# Fitting a minibinder to a STAS/SEC14 domain

The binder covers a largely helical surface where leucines, valines, alanines and a tryptophan lie between arginines. This surface belongs to a STAS/SEC14 domain-containing protein from Myxococcota.

Target sequence, possibly one domain of the protein: MSECIFKWVKKDDLMVGVNTAGPIDDKTWAAFMEDFTAGDFSYYIGGTLGILEVSPVQRRQAAVALREHSMGLVVITDDVLVRGVVTAVSWLGAKVRSFAWKDFDRAMDHINIVDRKQEVTEILDRLRAECLAELEAQREERRRSLHG

Starting binder, with 76 residues and four helices: SRRRRFSESTVDSRIAFAFDYAESNGSFDRFFSFLNSGDGDDRLDRALKDEGLSPEEERELRRFFRRFFRRLRSLA

Computed backbone of the complex, before any changes:
């Protein structure tokens, strides 16, 4: 099972990140939560290339952080069940929304940053390329191990 | 295919995420209030239309919520 590759940057009042599918290790998660809780960010914008699998402890940490820090969460995902989770959590008062990748313009309009859309797109494209390159390296190493 | 993508184990793990959030924030009463609201179905309809879903995605998400609310009622 491939471990999640999760990369993010901090840019002005935004955090922007990309993740691949799989479980996330605690060290990476802790680093993300530290950044998430340390600044005065308006939104985290997460582009997903797969489902991030979090443990119950990791989920609780995220839930507390969302409540305590008033940061909004925008999840860009083509997974309809993730859309369901985000919707259910939003009904509980969390500042979260999800959008399909084809609806990226609506996501930027929702958080009133259409004028920064090009900047966010460039960050997402760079992080996506980095995640995909690292994922391919993991797949190549796994193939070699099976031949070993 | 579609069945494997929306298998019960996959749907159950997503439901578990929403339940963990509600438990972590003491919000289960809000879910139960939402379920018992006369506006429940209308709120779901509006929320799903606001997400910009295709008709197929909307059907799949409605299945998710029917199962989610069924599980929630079994805990009440």
């Amino acid at each position: 099972m491939s471990e999640c590759i999760f990369k993010w940057v901090k840019k002005d009042d935004l955090m922007v990140g990309v993740n691949t599918a799989g479980p996330i290790d605690d060290k990476t998660w802790a680093a993300f939560m530290e950044d998430f809780t340390a600044g005065d960010f308006s939104y985290y914008i997460g582009g997903t290339l797969g489902i991030l699998e979090v443990s119950p402890v990791q989920r609780r940490q995220a839930a507390v952080a969302l409540r305590e820090h008033s940061m909004g969460l925008v999840v860009i995902t083509d997974d309809v069940l993730v859309r369901g989770v985000v919707t259910a959590v939003s009904w509980l008062g969390a500042k979260v929304r999800s959008f399909a990748w084809k609806d990226f313009d609506r996501a930027m309009d929702h958080i009133n940053i259409v004028d920064r859309k090009q900047e966010v797109t460039e960050i997402l494209d760079r992080l996506r390329a980095e995640c995909l390159a690292e994922l391919e390296a993991q797949r190549e190493e796994r193939r070699r191990s099976l031949h070993g | 295919s579609r069945r494997r993508r929306f298998s019960e184990s996959t749907v159950d793990s997503r439901i578990a995420f929403a339940f963990d959030y509600a438990e972590s924030n003491g919000s289960f009463d809000r879910f139960f209030s939402f379920l018992n609201s006369g506006d429940g179905d209308d709120r779901l309809d509006r929320a799903l239309k606001d997400e910009g879903l295709s008709p197929e995605e909307e059907r799949e998400l409605r299945r998710f919520f029917r199962r989610f609310f069924r599980r929630l009622r079994s805990l009440a």

All structures and binding outcomes here are predictions, with no affinity measurements behind them. Each candidate makes swaps in the template, the best design so far.

## F17H/D50T/F64Y

Problem: What happens when two binder phenylalanines become more polar and a loop aspartate becomes threonine?

Solution: Computed binding goes down, and no reliable pose emerges. In the template, F17 rests on target R59 and V85, F64 rests on target L81 and G84, and D50 has no regular partner. Polar groups may suit these greasy contacts poorly.

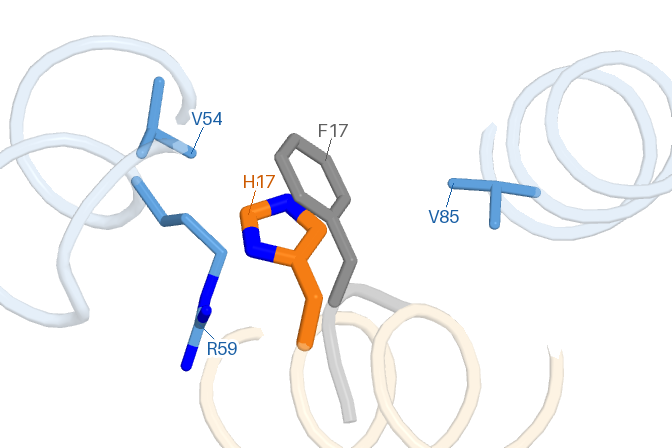
F17H overlaid on the template's pose near target V54, R59 and V85, with the old side chain gray, the new orange and target residues blue. The close-ups each come from a single predicted structure, whose polar contacts are dashed; the text counts only contacts that most of the models share.

## D20N

Problem: Can a neutral amide replace this aspartate in the binder's first helix?

Solution: Computed binding drops, leaving the pose uncertain. Binder D20 forms a salt bridge with target R59. Asparagine is similar in size, so the missing charge is the likely cause.

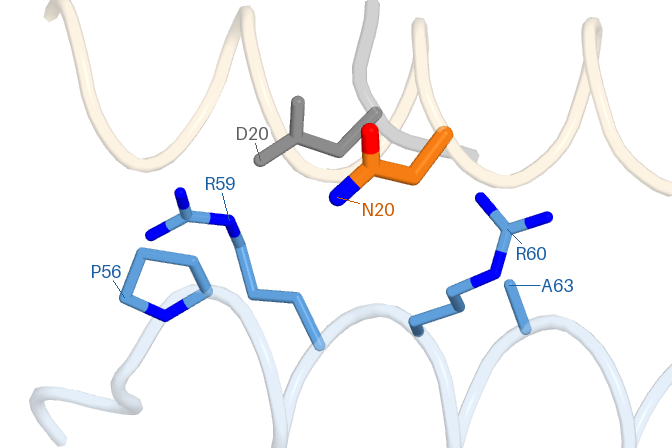
D20N beside target R59, R60 and A63.

## R14K/S27T/E57R

Problem: How do two conservative swaps fare alongside a charge reversal?

Solution: Computed binding falls, and the candidate cannot be placed reliably. The template's R14 lies against target L81 and V85, its E57 meets target V80, and its S27 grazes target L92. Charged side chains also provide packing, which these swaps may disturb.

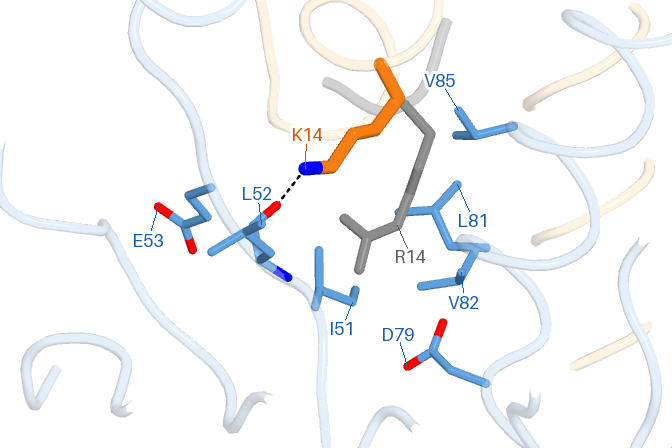
R14K near target L52, D79, L81 and V85.

## S27V/E60W/F64Y/F65M

Problem: What comes of a valine in binder helix 2 and three new side chains in helix 4?

Solution: Computed binding goes down, with no dependable pose. Binder S27 and E60 are marginal contacts in the template, whereas F64 and F65 cover target L81, G84, T87 and W91. Altering that aromatic pair plausibly spoils the fit.

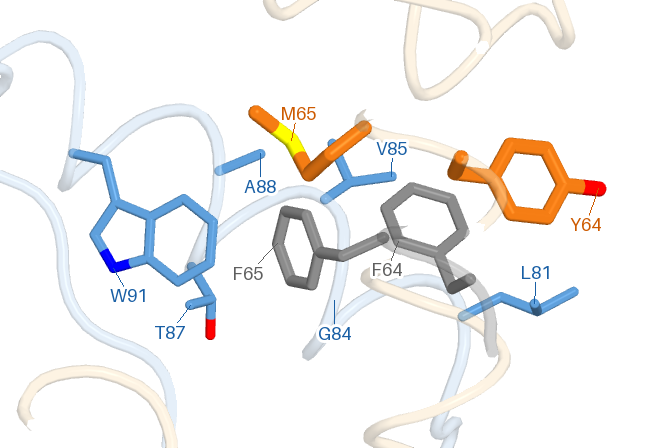
F64Y and F65M by target L81, G84, T87 and W91.

## F6Y/V11I/S24E/E51Q

Problem: Suppose two binder side chains grow slightly, while one acid is added and another removed. What follows?

Solution: Computed binding goes up sharply, and all four swaps enter the template. Binder Y6 keeps the contact with target L81, and the larger I11 now packs there too. Where binder S24 grazed target A63, E24 forms a salt bridge with target R60. Binder Q51 trades a salt bridge with target R83 for hydrogen bonds to R83 and T87, retaining its backbone bond. The credit cannot be divided among them.

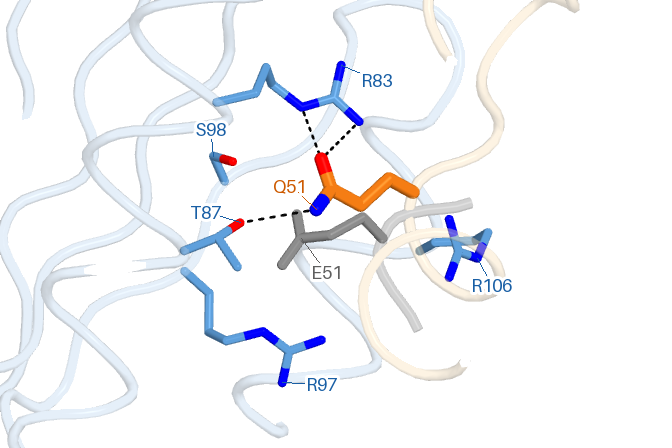
E51Q with target R83, T87 and S98.

## F31Y

Problem: What does a hydroxyl do on this ring in binder helix 2?

Solution: It raises computed binding, and Y31 is carried forward. The ring still sits on target A88 and L92, but now also meets W91 and hydrogen bonds to the backbone of A88. The hydroxyl probably pays its way because even a hydrophobic patch offers polar backbone atoms.

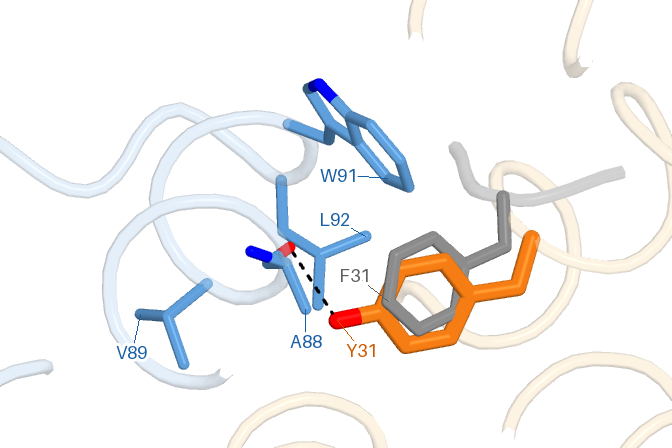
F31Y among target A88, W91 and L92.

## E24S/L44I/E60R

Problem: What if binder position 24 returns to serine, alongside a new isoleucine and arginine?

Solution: Computed binding declines. Binder E24 packs against target A63 and V64 and makes a backbone hydrogen bond with R67; serine only skims them. Binder I44 loses a faint contact with target W91, while binder R60 settles on target V80. Lost reach at position 24 may contribute.

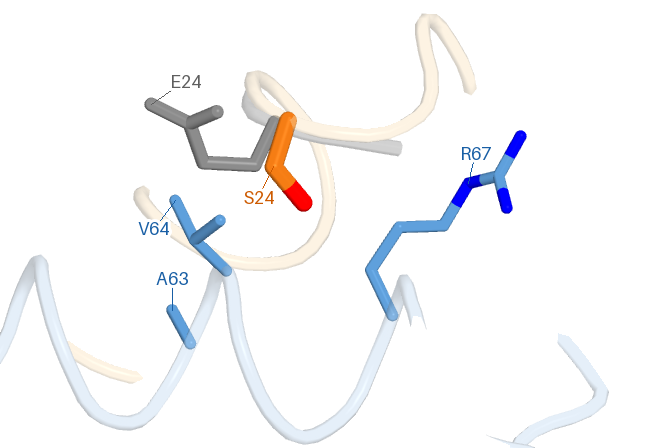
E24S facing target A63, V64 and R67.

## E24D/E57K/F64A/F65I

Problem: How does the binder respond to three smaller side chains and a charge reversal?

Solution: Computed binding plunges, and no trustworthy pose remains. The template's F64 and F65 cover the target helix from L81 to W91, including tiny G84 and A88. Alanine and isoleucine probably leave gaps there, though the other swaps may also hurt.

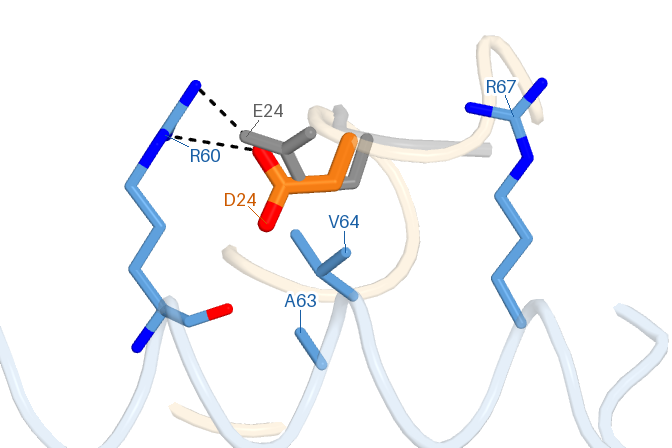
E24D near target R60, V64 and R67.

## N25H

Problem: How does histidine compare with asparagine in binder helix 1?

Solution: Computed binding goes down. Binder H25 exchanges packing on target R67 for a hydrogen bond to the backbone of target A63. Meanwhile binder Y31 loses target W91, and binder F65 loses target A88. The new bond apparently cannot repay the lost packing.

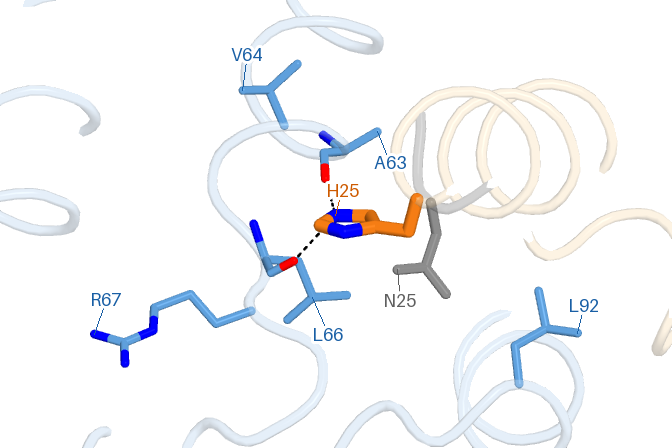
N25H beside target A63, L66 and R67.

## F17T/E24Q/Y31D/L44F

Problem: What if two binder rings become small polar groups, an acid becomes an amide, and helix 3 gains a ring?

Solution: Computed binding falls steeply. Binder T17 keeps target R59 and V85 but loses A62, A63 and V89. Binder D31 has no lasting contact, Q24 packs against target R60 and A63, and binder F44 merely brushes target W91. Removing two well-seated rings is the likeliest cost.

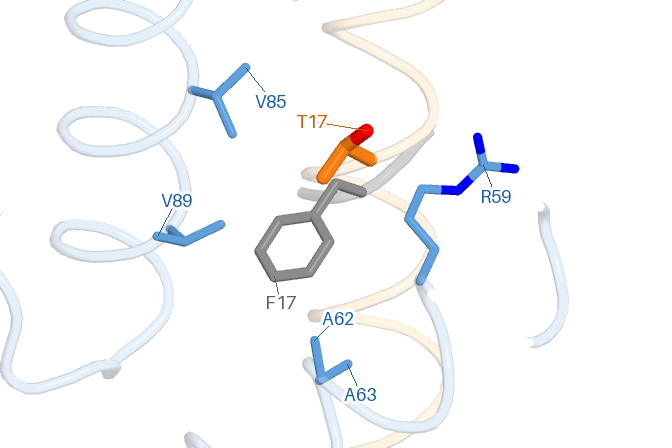
F17T among target R59, A62, A63, V85 and V89.

## G38P

Problem: Does stiffening a binder loop with proline matter?

Solution: Computed binding holds about level, and the template keeps glycine. Neither residue has a consistent target partner. Target W91 gains packing from binder L44 and loses it from binder R43, perhaps an even trade.

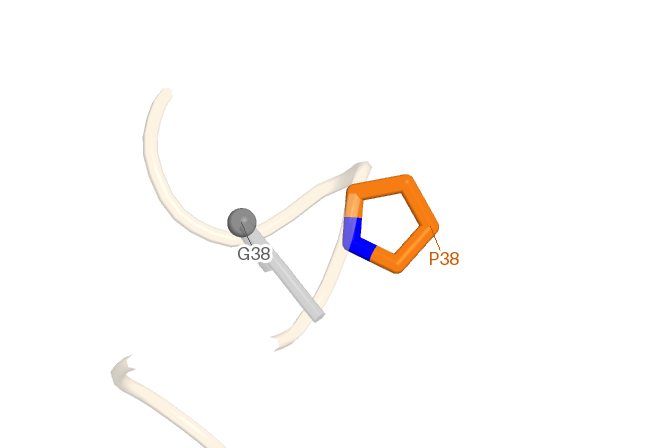
G38P, with the old binder overlaid on the new pose and no target residue close enough to draw.

## R4M/Y21L/E60H/F68L

Problem: Can leucines replace two binder aromatics, with methionine and histidine added elsewhere?

Solution: Computed binding goes down heavily. Binder L21 retains target A63, L66 and V89 but loses R67, L92 and A94, and binder L68 hardly reaches target A88. Binder positions 4 and 60 make little or no contact either way, so the lost rings probably matter most.

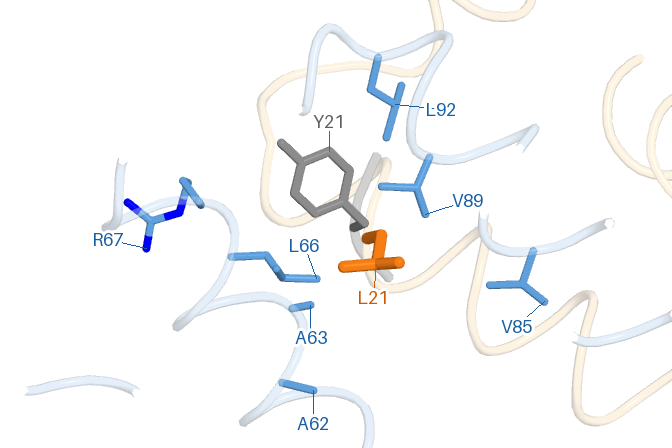
Y21L amid target A63, L66, R67, V89 and L92.

## R30K

Problem: Are arginine and lysine interchangeable here in binder helix 2?

Solution: Computed binding is essentially unchanged, and R30 stays. Both lie against target L92, while the hydrogen bond to the target backbone moves from W91 to L92. Either long, basic side chain seems adequate.

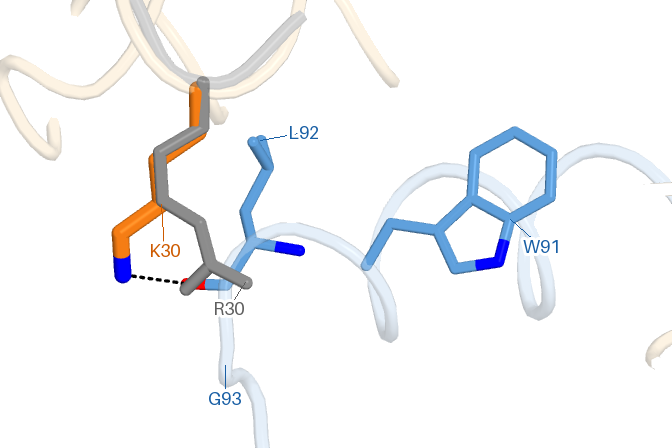
R30K next to target W91, L92 and G93.

## R4Y/E24M/F65L

Problem: What results from a loop tyrosine, a methionine in helix 1 and a leucine in helix 4?

Solution: The result is a large fall in computed binding. Binder L65 keeps target T87 and W91 but loses G84 and A88. Binder M24 packs against target R60 and V64 yet cannot pair charges, and binder Y4 finds no partner. Either interface swap could be responsible.

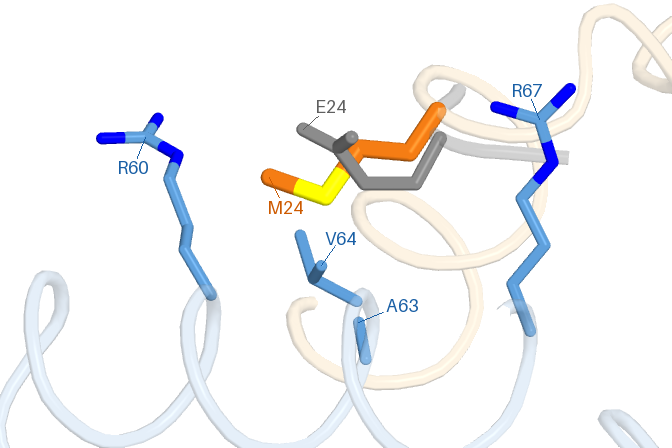
E24M alongside target R60, V64 and R67.

## Y31L

Problem: Is a hydrophobic side chain enough at binder position 31?

Solution: Computed binding drops sharply. Leucine keeps only target L92, giving up A88, W91 and the hydrogen bond. New packing by binder D20 and A22 does not compensate. This lone swap suggests that tyrosine's reach and hydroxyl matter beyond simple greasiness.

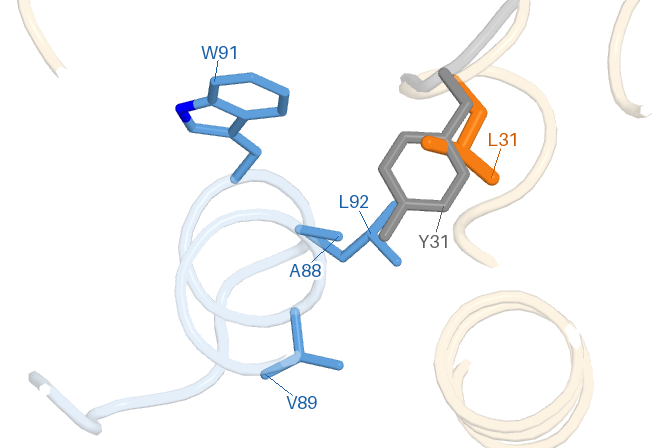
Y31L opposite target A88, W91 and L92.

## D50E

Problem: What does lengthening an acid in a binder loop do?

Solution: Computed binding scarcely moves, so D50 remains. Its backbone hydrogen bond with target R106 fades to a glancing contact, while binder Y6 gains a bond to the backbone of target V80. Such small shifts may cancel.

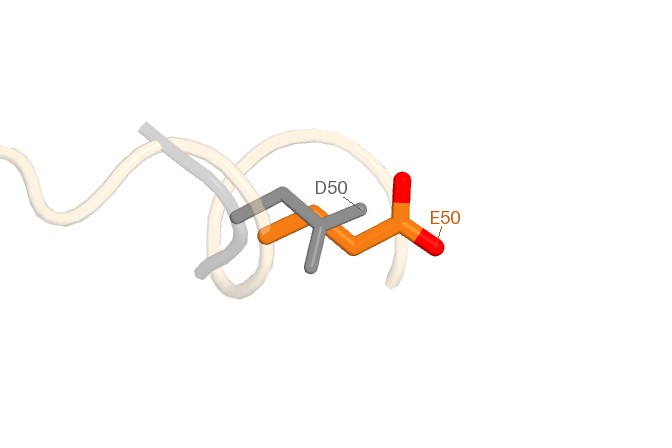
D50E, with no target residue near enough to show.

## Y6V/Y31F/L44H

Problem: What happens when two binder tyrosines are replaced and helix 3 takes a histidine?

Solution: Computed binding decreases. Binder V6 keeps target L81 but loses I51 and a hydrogen bond to D79. Binder F31 loses target W91 and the bond to A88, although binder H44 now meets W91. This agrees with the earlier preference for Y31, without isolating it.

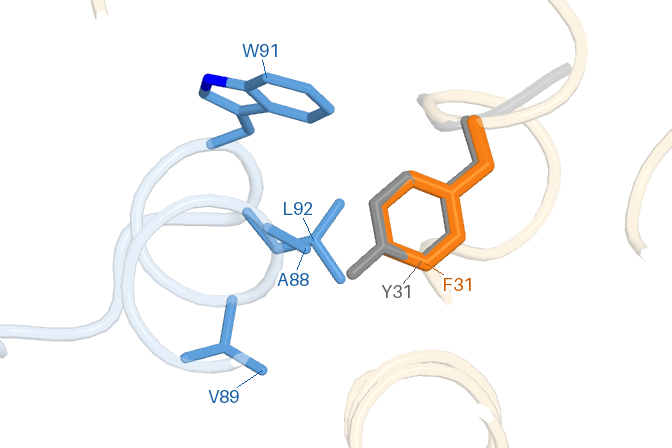
Y31F by target A88, W91 and L92.

## T10Q/S27K/F34I

Problem: How do two longer polar side chains combine with isoleucine in place of a ring?

Solution: Computed binding goes up, and all three swaps join the template. Binder K27 lies against target L92, which serine only grazed, and binder I34 preserves packing on target W91. Binder Q10 brushes target I51 and L81, and binder F17 gains target L66. Lysine's long carbon chain may help, but it is not tested alone.

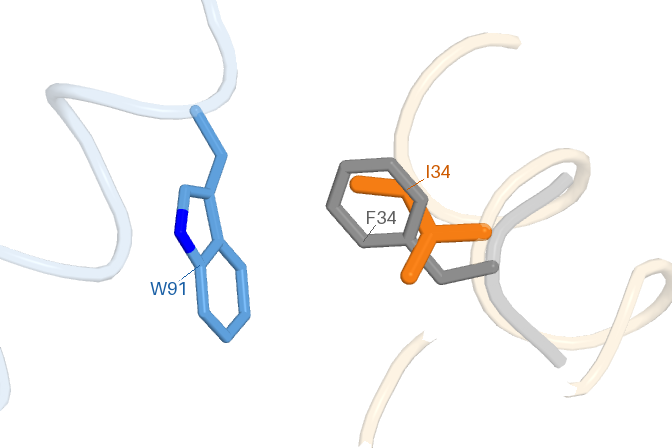
F34I against target W91.

## Q51N

Problem: Does the length of this binder loop amide matter?

Solution: Computed binding stays about the same, and Q51 is retained. Asparagine still packs against and hydrogen bonds to target R83. Backbone bonds from binder positions 51 and 52 to target R83 and K102 disappear, apparently at little cost.

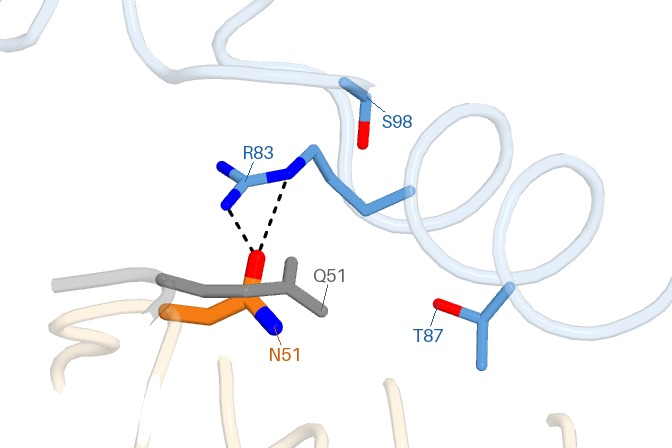
Q51N near target R83, T87 and S98.

## What the target wants

The best design carries F6Y/T10Q/V11I/S24E/S27K/F31Y/F34I/E51Q, and its computed binding is far above the start's, with a confidently predicted interface.

Final sequence: SRRRRYSESQIDSRIAFAFDYAEENGKFDRYFSILNSGDGDDRLDRALKDQGLSPEEERELRRFFRRFFRRLRSLA

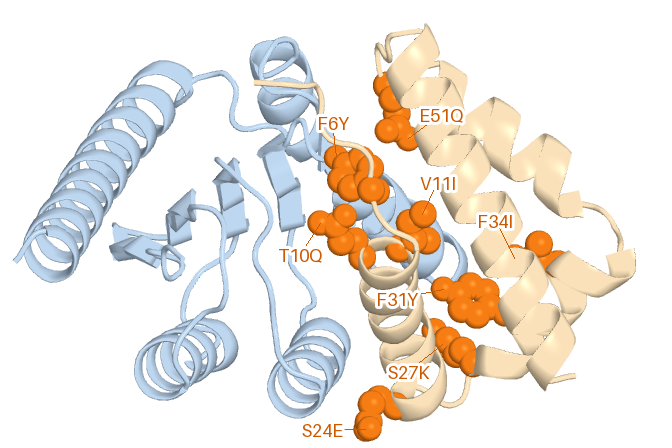
The final complex, with the target pale blue, the binder pale orange and side chains changed from the start as orange spheres.

The predictions favor aromatic rings over the target's hydrophobic helices. Binder F17 and Y21 bridge the helices bearing target A63 and V89, while binder F64, F65 and F68 cover the area around target G84 and A88. The clearest evidence is at binder position 31, where tyrosine, bonded to the target backbone, outperforms phenylalanine and leucine in single swaps. At binder position 34, isoleucine can serve instead of a ring.

Around this core, the predictions favor partners for the target's arginines: binder D20 for R59, binder E24 for R60, and an amide at binder position 51 for R83. Long basic side chains at binder positions 27 and 30 fit against target L92.

They disfavor neutralizing binder D20, placing histidine at position 25, and shrinking the central rings, although every ring except the one at 31 is tested only alongside other swaps.